The target is a nucleoid-associated protein of the YbaB/EbfC family, from Gammaproteobacteria.

Target sequence: MKNIGDMMGLMKQAQKMKKEMSRIKKEISKSIIIASDSNQIITISVNGDYQVKKVTVNDDALKNMSTKQIENVVEEAFSNTIKQVKDMTNEKMKNLSDMGVPKDFNLPM

Starting nanobody, numbered sequentially along the chain: QVQLVESGGGLVQAGGSLRLSCAASGSLDDDSLFGWYRQAPGKQRELVAAIDDDGDTSYADSVKGRFTLSRDNAKNTVYLQMNSLKPEDTAVYYCNVVGDRRYWGQGTQVTVSS

Predicted complex (target, then binder):
Amino acid sequence: MKNIGDMMGLMKQAQKMKKEMSRIKKEISKSIIIASDSNQIITISVNGDYQVKKVTVNDDALKNMSTKQIENVVEEAFSNTIKQVKDMTNEKMKNLSDMGVPKDFNLPM
Amino acid sequence: QVQLVESGGGLVQAGGSLRLSCAASGSLDDDSLFGWYRQAPGKQRELVAAIDDDGDTSYADSVKGRFTLSRDNAKNTVYLQMNSLKPEDTAVYYCNVVGDRRYWGQGTQVTVSS
């Protein structure tokens, strides 16, 4: 940075990135993710901050399952939920990465 | 226990509009969530839009600004207004409701010609 004009240009770009990051974080917070295991026995609805909004269970299917089968279904439902939130978050952060900001810096988790 | 009836699909020219509706019949919890998914040939089903019980909506980036999801709680019905349609929007569109469990509609074809 050789002069004040170069510094002011970098600070203005930093302000633009900060505004865009704040907008994207709010958008992520309001995003809705709905995920289930492959047989849709358990469905989990979360927002982009991993706050759970709803959990539903197909009770008819569940009553005929062993404990191990239930554990496997729970693991799959949560794994799918976490993956879908991560994928959505990464997609929305992509524009900031294109501006030269590392993705992990932009992910509050 | 809950049945979903989708309507409003069809053939439309690029740049045109369609309005999909999904009516849920049966007993539906107050905290139910609705979503629209789509599946193009050879692709995985993807979430297009969702609306929760508080009325908060989210959209896939590919449709944001062009599609609007709204719900009528009195009718247990959601609407997907699809504007500025593109050939890449061509897919089978599925309604999804998360009530006491997860329910799916049979799907409605949307075809956007150039």

All structures and binding outcomes here were computed by a model, and none was measured.

The first round combined D31N, Y59K and D100E. The binder's D31 had rested against the target's K54 in a salt bridge, while Y59 and D100 only grazed the target, at K92 and T56/V57 respectively. The swaps were predicted to destabilize the complex severely, and no reliable pose emerged. Losing the charge at 31 may have contributed, but the three could not be separated.

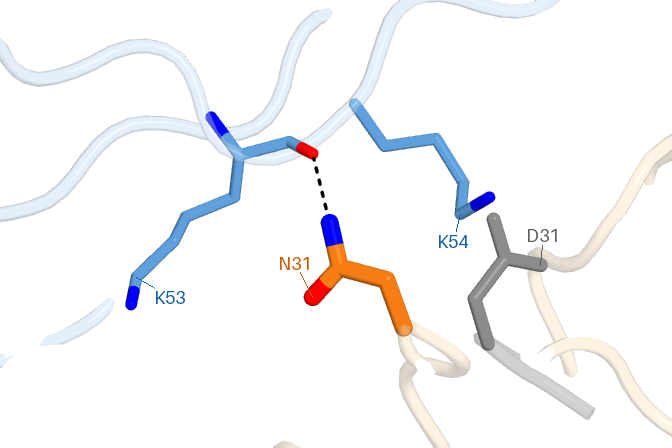
D31N beside target K53 and K54, with the old side chain in gray, the new one in orange and target residues in blue. Each close-up shows one of several predicted models, with close polar atoms joined by dashes; the discussion ignores those that don't recur across predictions.

Next came D29M, D56E and G99F. D29 had formed a salt bridge with target K54, G99 had hydrogen-bonded to that lysine through its backbone, and D56 had brushed target I32. The modelled interaction got far weaker, with no convincing placement. A lost charge pair and a bulky ring in place of glycine were both plausible causes.

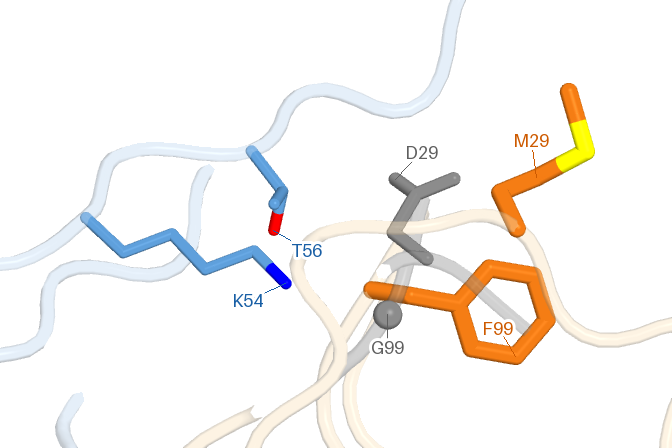
G99F and D29M with target K54 and T56.

Round three tried D31N with L33M and R102Q. Besides D31's salt bridge, this involved L33's packing on target S45 and K54, and R102's hydrogen bond to target S36 and contact with T43. The result was a much poorer predicted binder that could not be docked reliably. D31N was shared with the first round, but again had not been tested alone.

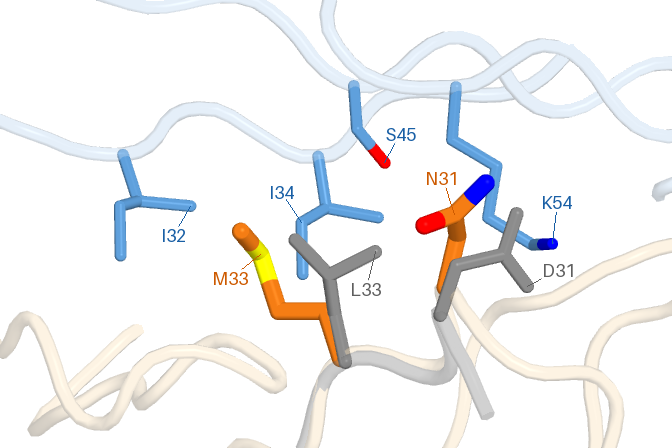
L33M and D31N overlaid on the earlier pose, with target I32, I34, S45 and K54.

Round four changed a stretch of CDR3 with V98L, G99D and D100R. V98 had sat against target I34, T43 and K54, G99 had supplied its backbone hydrogen bond, and D100 had skimmed T56 and V57. Together they were predicted to boost binding, and this became the baseline. L98 packed on target T43, D99 kept the backbone bond and R100 stayed peripheral. Elsewhere, the binder's L33 left target K54, and its D61 lost both a salt bridge to K92 and an unfavorable approach to E27. The contacts did not explain the gain.

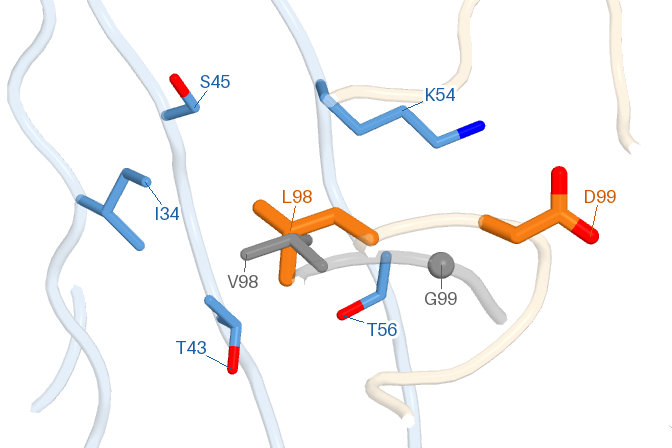
V98L and G99D with target I34, T43, S45, K54 and T56.

R102K followed, replacing an arginine that now leaned on target T43. It was expected to reduce affinity. The lysine kept that packing and even added hydrogen bonds to target Q40 and T43, so the contacts offered no reason for the decline.

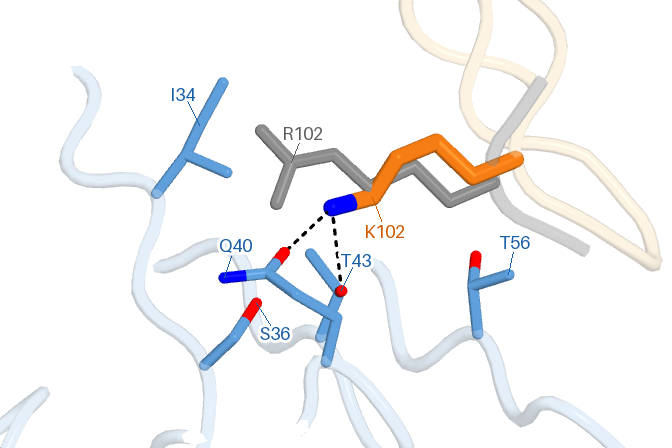
R102K with target S36, Q40 and T43.

Round six brought I51E, L98N and R101N. I51 had lightly touched target I32, L98 had packed on T43, and R101 had formed salt bridges with target D59 and D60. Predicted binding fell sharply, leaving no dependable pose. Asparagine could replace neither leucine's hydrophobic bulk nor arginine's charge, and the acid at 51 may have disturbed the nanobody's own packing.

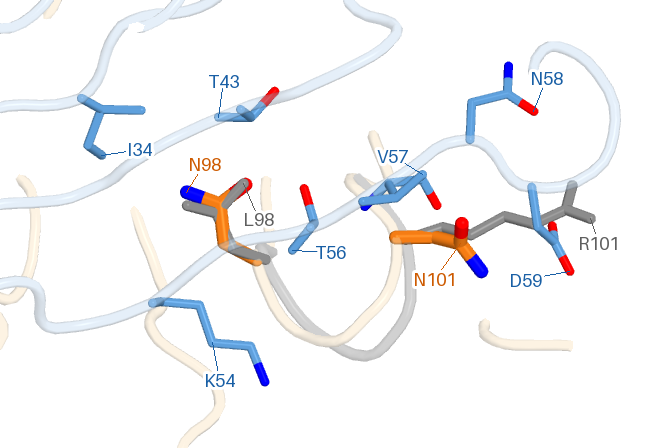
L98N and R101N overlaid on the earlier pose, with target T43, K54, N58 and D59.

A50L, D53N and R101K were tried together. A50 had lain against target I32, the binder's D53 had paired with target K53, and R101 with the target's D59 and D60. This variant was predicted to destabilize the complex greatly, and its position was unresolved. Lysine preserved the charge at 101, so the cause might have been the loss of arginine's shape, crowding at 50 or the neutralized 53.

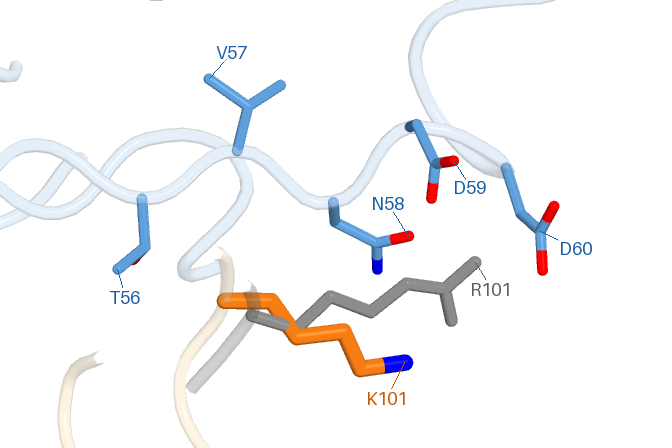
R101K overlaid on the earlier pose, with target N58, D59 and D60.

Round eight was the single reversion D99G, at the residue whose backbone bonded to target K54. The modelled interaction became much weaker, and no trustworthy pose remained. Glycine can make the same bond, and had done so at the start. With its new neighbors, the loop perhaps needed aspartate to limit flexibility or to offer negative charge near the target's lysine.

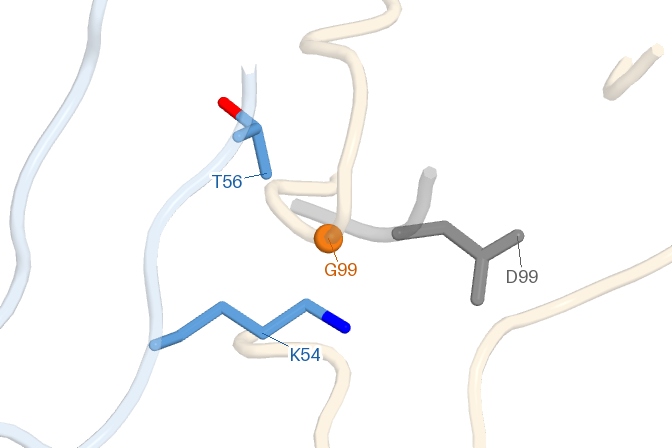
D99G overlaid on the earlier pose, with target K54 and T56.

L33V shortened a CDR1 side chain that by then rested on target I34. It was expected to enhance affinity and was carried forward as the baseline. V33 made only glancing contact with target I32, I34, S45, K53 and K54, while the binder's L98 gained packing on I34. The smaller residue probably left room for that leucine to settle.

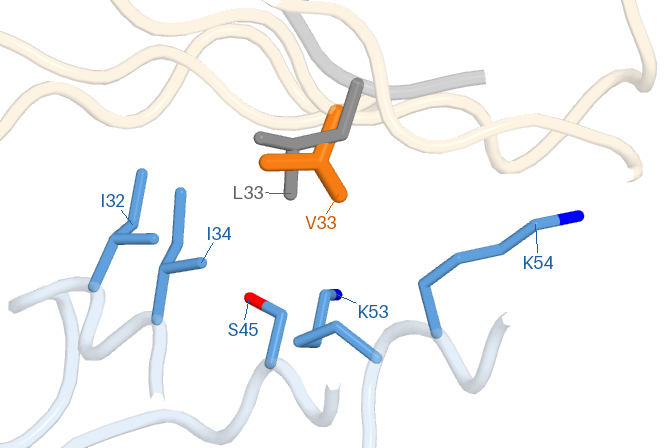
L33V with target I32, I34, S45, K53 and K54.

Round ten combined I51M, L98Q and R102E. I51 had been at the edge of target I32, L98 had covered I34, T43 and K54, and R102 had touched T43. The swaps were predicted to diminish binding greatly. M51 remained marginal, Q98 hydrogen-bonded to target T43, S45 and T56, and E102 also bonded to T43. However, position 98 no longer packed on I34, and the binder lost D29's salt bridge and W104's hydrogen bond to target Q40. The new polar contacts apparently did not repay those losses.

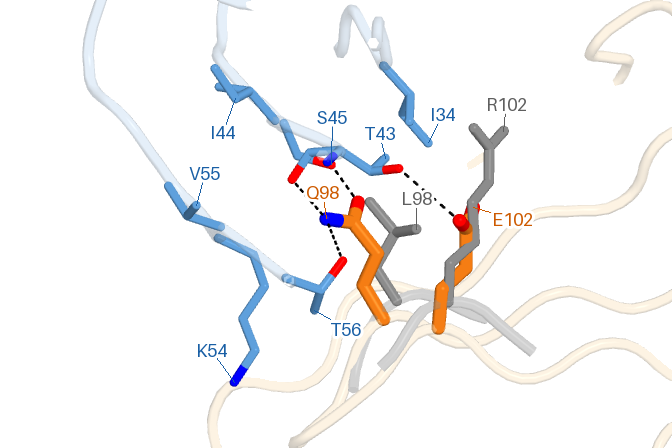
L98Q and R102E with target I34, T43, S45, K54 and T56.

CDR2 then received I51D, D52E and S58T. I51 had scarcely reached target I32, whereas D52 had packed on I32 and K53, with a salt bridge to the latter. S58 had nestled against target S31 and I32 and hydrogen-bonded to the I32 backbone. Predicted affinity dropped steeply, with no credible pose. Even conservative enlargements may have been too much for this close fit, though the new charge at 51 was also suspect.

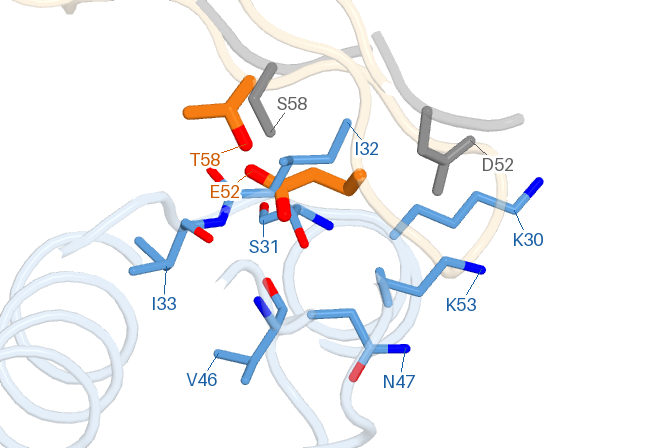
D52E and S58T overlaid on the earlier pose, with target S31, I32 and K53.

Round twelve tested R100K, where the arginine only brushed target T56 and V57. Predicted binding was essentially unchanged, and the baseline stayed. Lysine made the same faint contacts, suggesting that arginine's particular shape mattered little here.

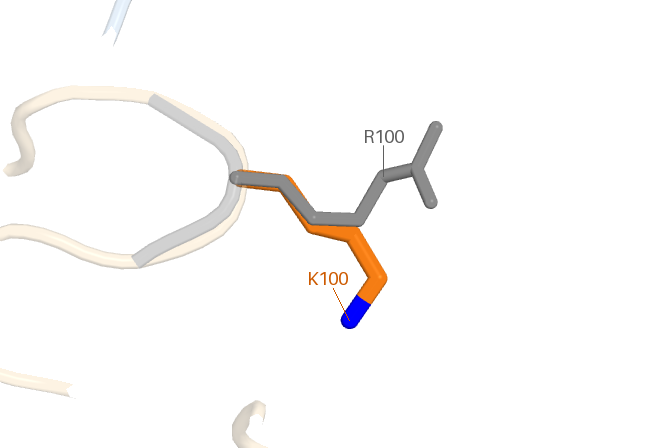
R100K, with no target residue close enough to be drawn.

D31E, S58R and R101Y came next, replacing residues that had engaged target K54, S31/I32 and D59/D60 respectively. This was a far poorer predicted binder, and it adopted a different pose. E31 lay by target K12, Q15, K16 and K19, R58 met M7 and M11, and Y101 found no stable partner. The move suggested that the swaps had spoiled the fit at the original site.

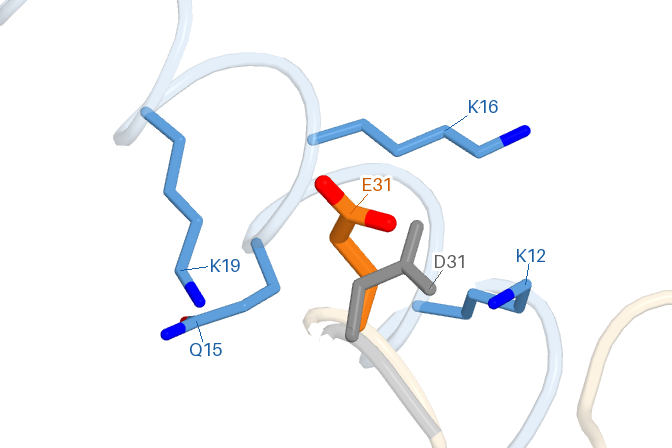
D31E with target K12, Q15, K16 and K19, the old binder overlaid on the new pose.

Round fourteen was D56L, at an aspartate that packed on target K30. The modelled interaction got weaker. Leucine still touched K30, but the binder's D52 lost its packing on target I32, and its D61 returned to the vicinity of E27 and K92. An acid may suit the lysine's surroundings better, although no salt bridge had been seen there.

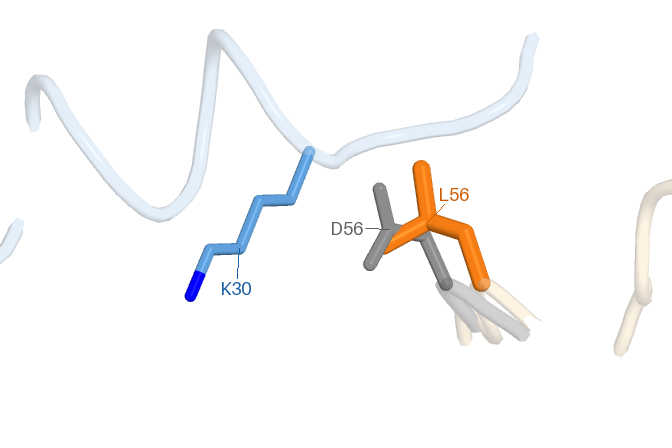
D56L with target K30.

L98V restored the starting residue where leucine packed on target I34, T43 and K54. It was predicted to destabilize the complex markedly. Valine touched all three and T56 as well, but the binder's D53 lost its salt bridge to target K53 and its D56 left K30. Leucine's longer reach may have seated the nanobody so that CDR2 could engage fully.

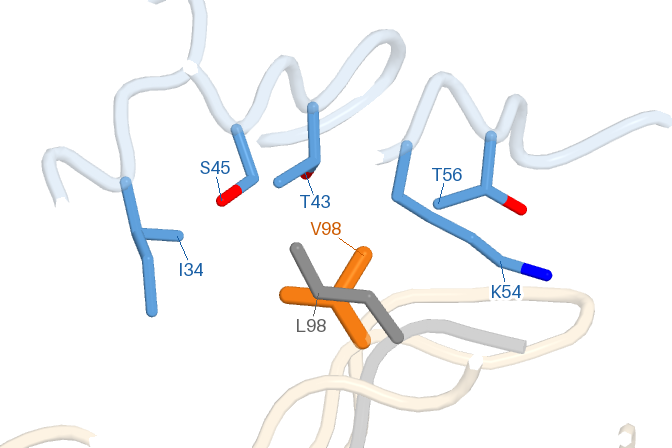
L98V with target I34, T43, K54 and T56.

Round sixteen combined D53W, R100K and R102S. D53 had paired with target K53, R100 had skirted T56 and V57, and R102 had rested on T43. Expected affinity stayed about level, so the baseline was kept. W53 and K100 had no lasting contacts, and S102 just reached target T56. The binder's L98 gained packing on T56, while D52's packing on K53 and W104's bond to Q40 disappeared. Neither D53 nor R102 seemed indispensable, though opposing effects could have cancelled.

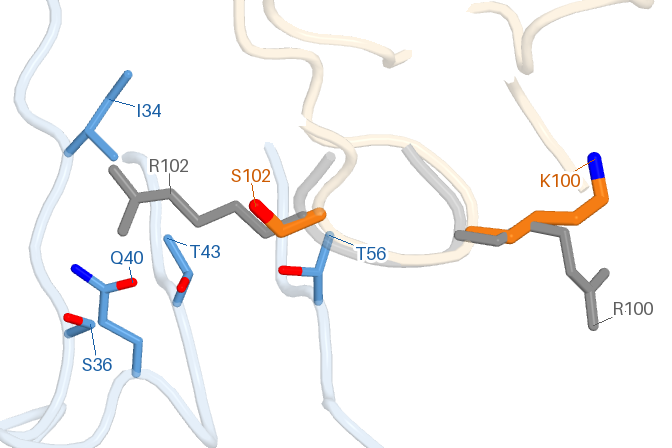
R102S and R100K with target Q40, T43 and T56.

R101S then replaced the arginine that bridged to target D59 and D60. On its own it was predicted to diminish binding drastically, and no reliable complex emerged. A short, neutral serine could neither reach nor complement those acids, which pointed to R101 as an anchor.

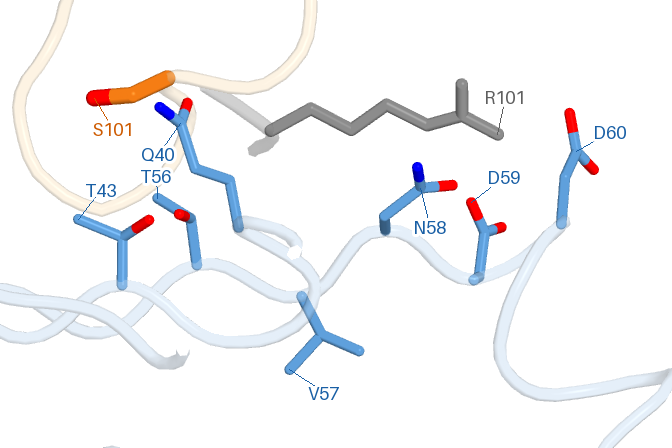
R101S overlaid on the earlier pose, with target N58, D59 and D60.

Round eighteen tried D31Q, where aspartate had both packing and a salt bridge with target K54. The modelled interaction held roughly steady, and the baseline was retained. Glutamine only grazed target K53 and K54. That salt bridge therefore looked dispensable in this background, perhaps because the binder's D29 served the same lysine, and charge loss at 31 became a less convincing explanation for the D31N rounds.

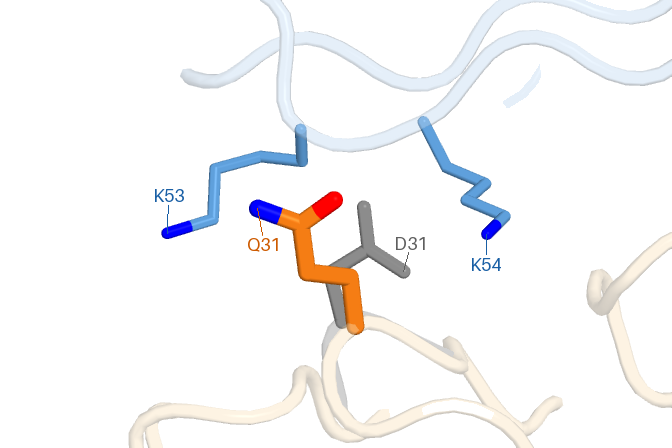
D31Q with target K53 and K54.

S58R was tested alone, replacing the serine that fitted against target S31 and I32 and bonded to the I32 backbone. It was expected to reduce affinity substantially. The nanobody changed pose, with R58 again on target M7 and M11. Arginine was probably too large for the original spot, and this swap alone could account for the move in round thirteen.

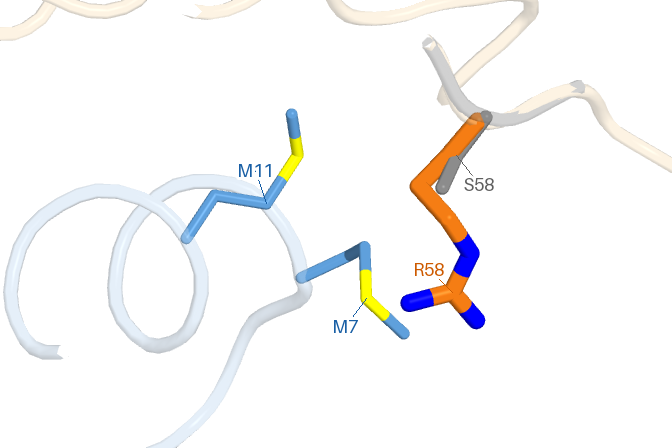
S58R with target M7 and M11, the old binder overlaid on the new pose.

The best design carried L33V, V98L, G99D and D100R. It was a far better predicted binder than the start, with moderate confidence in its modelled interface.

Final sequence: QVQLVESGGGLVQAGGSLRLSCAASGSLDDDSVFGWYRQAPGKQRELVAAIDDDGDTSYADSVKGRFTLSRDNAKNTVYLQMNSLKPEDTAVYYCNVLDRRRYWGQGTQVTVSS

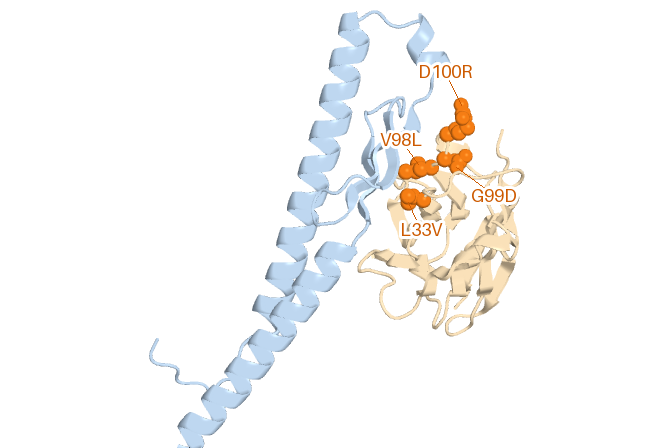
The final complex, with the target in pale blue, the binder in pale orange and side chains that differ from the start as orange spheres.

Against this target, the predictions favor hydrophobic packing on the exposed strands, flanked by complementary charges. The clearest preferences in the binder were leucine at 98 over target I34, T43 and K54, the smaller valine at 33, aspartate at 99, arginine at 101 for target D59 and D60, and a small serine at 58 against the I32 backbone. Acids at binder positions 29, 31 and 52 to 54 faced target K54 and K53, although 31 tolerated glutamine and 53 tolerated tryptophan in a combined swap. Aspartate was preferred to leucine at 56, and position 100 accepted either arginine or lysine.

The predictions argue against shortening 98, returning 99 to glycine, removing the charge at 101, putting a large side chain at 58 or using lysine at 102. Polar residues at 98 also fared badly, though only in combinations, and extra hydrogen bonds around target T43 did not bring stronger predicted binding.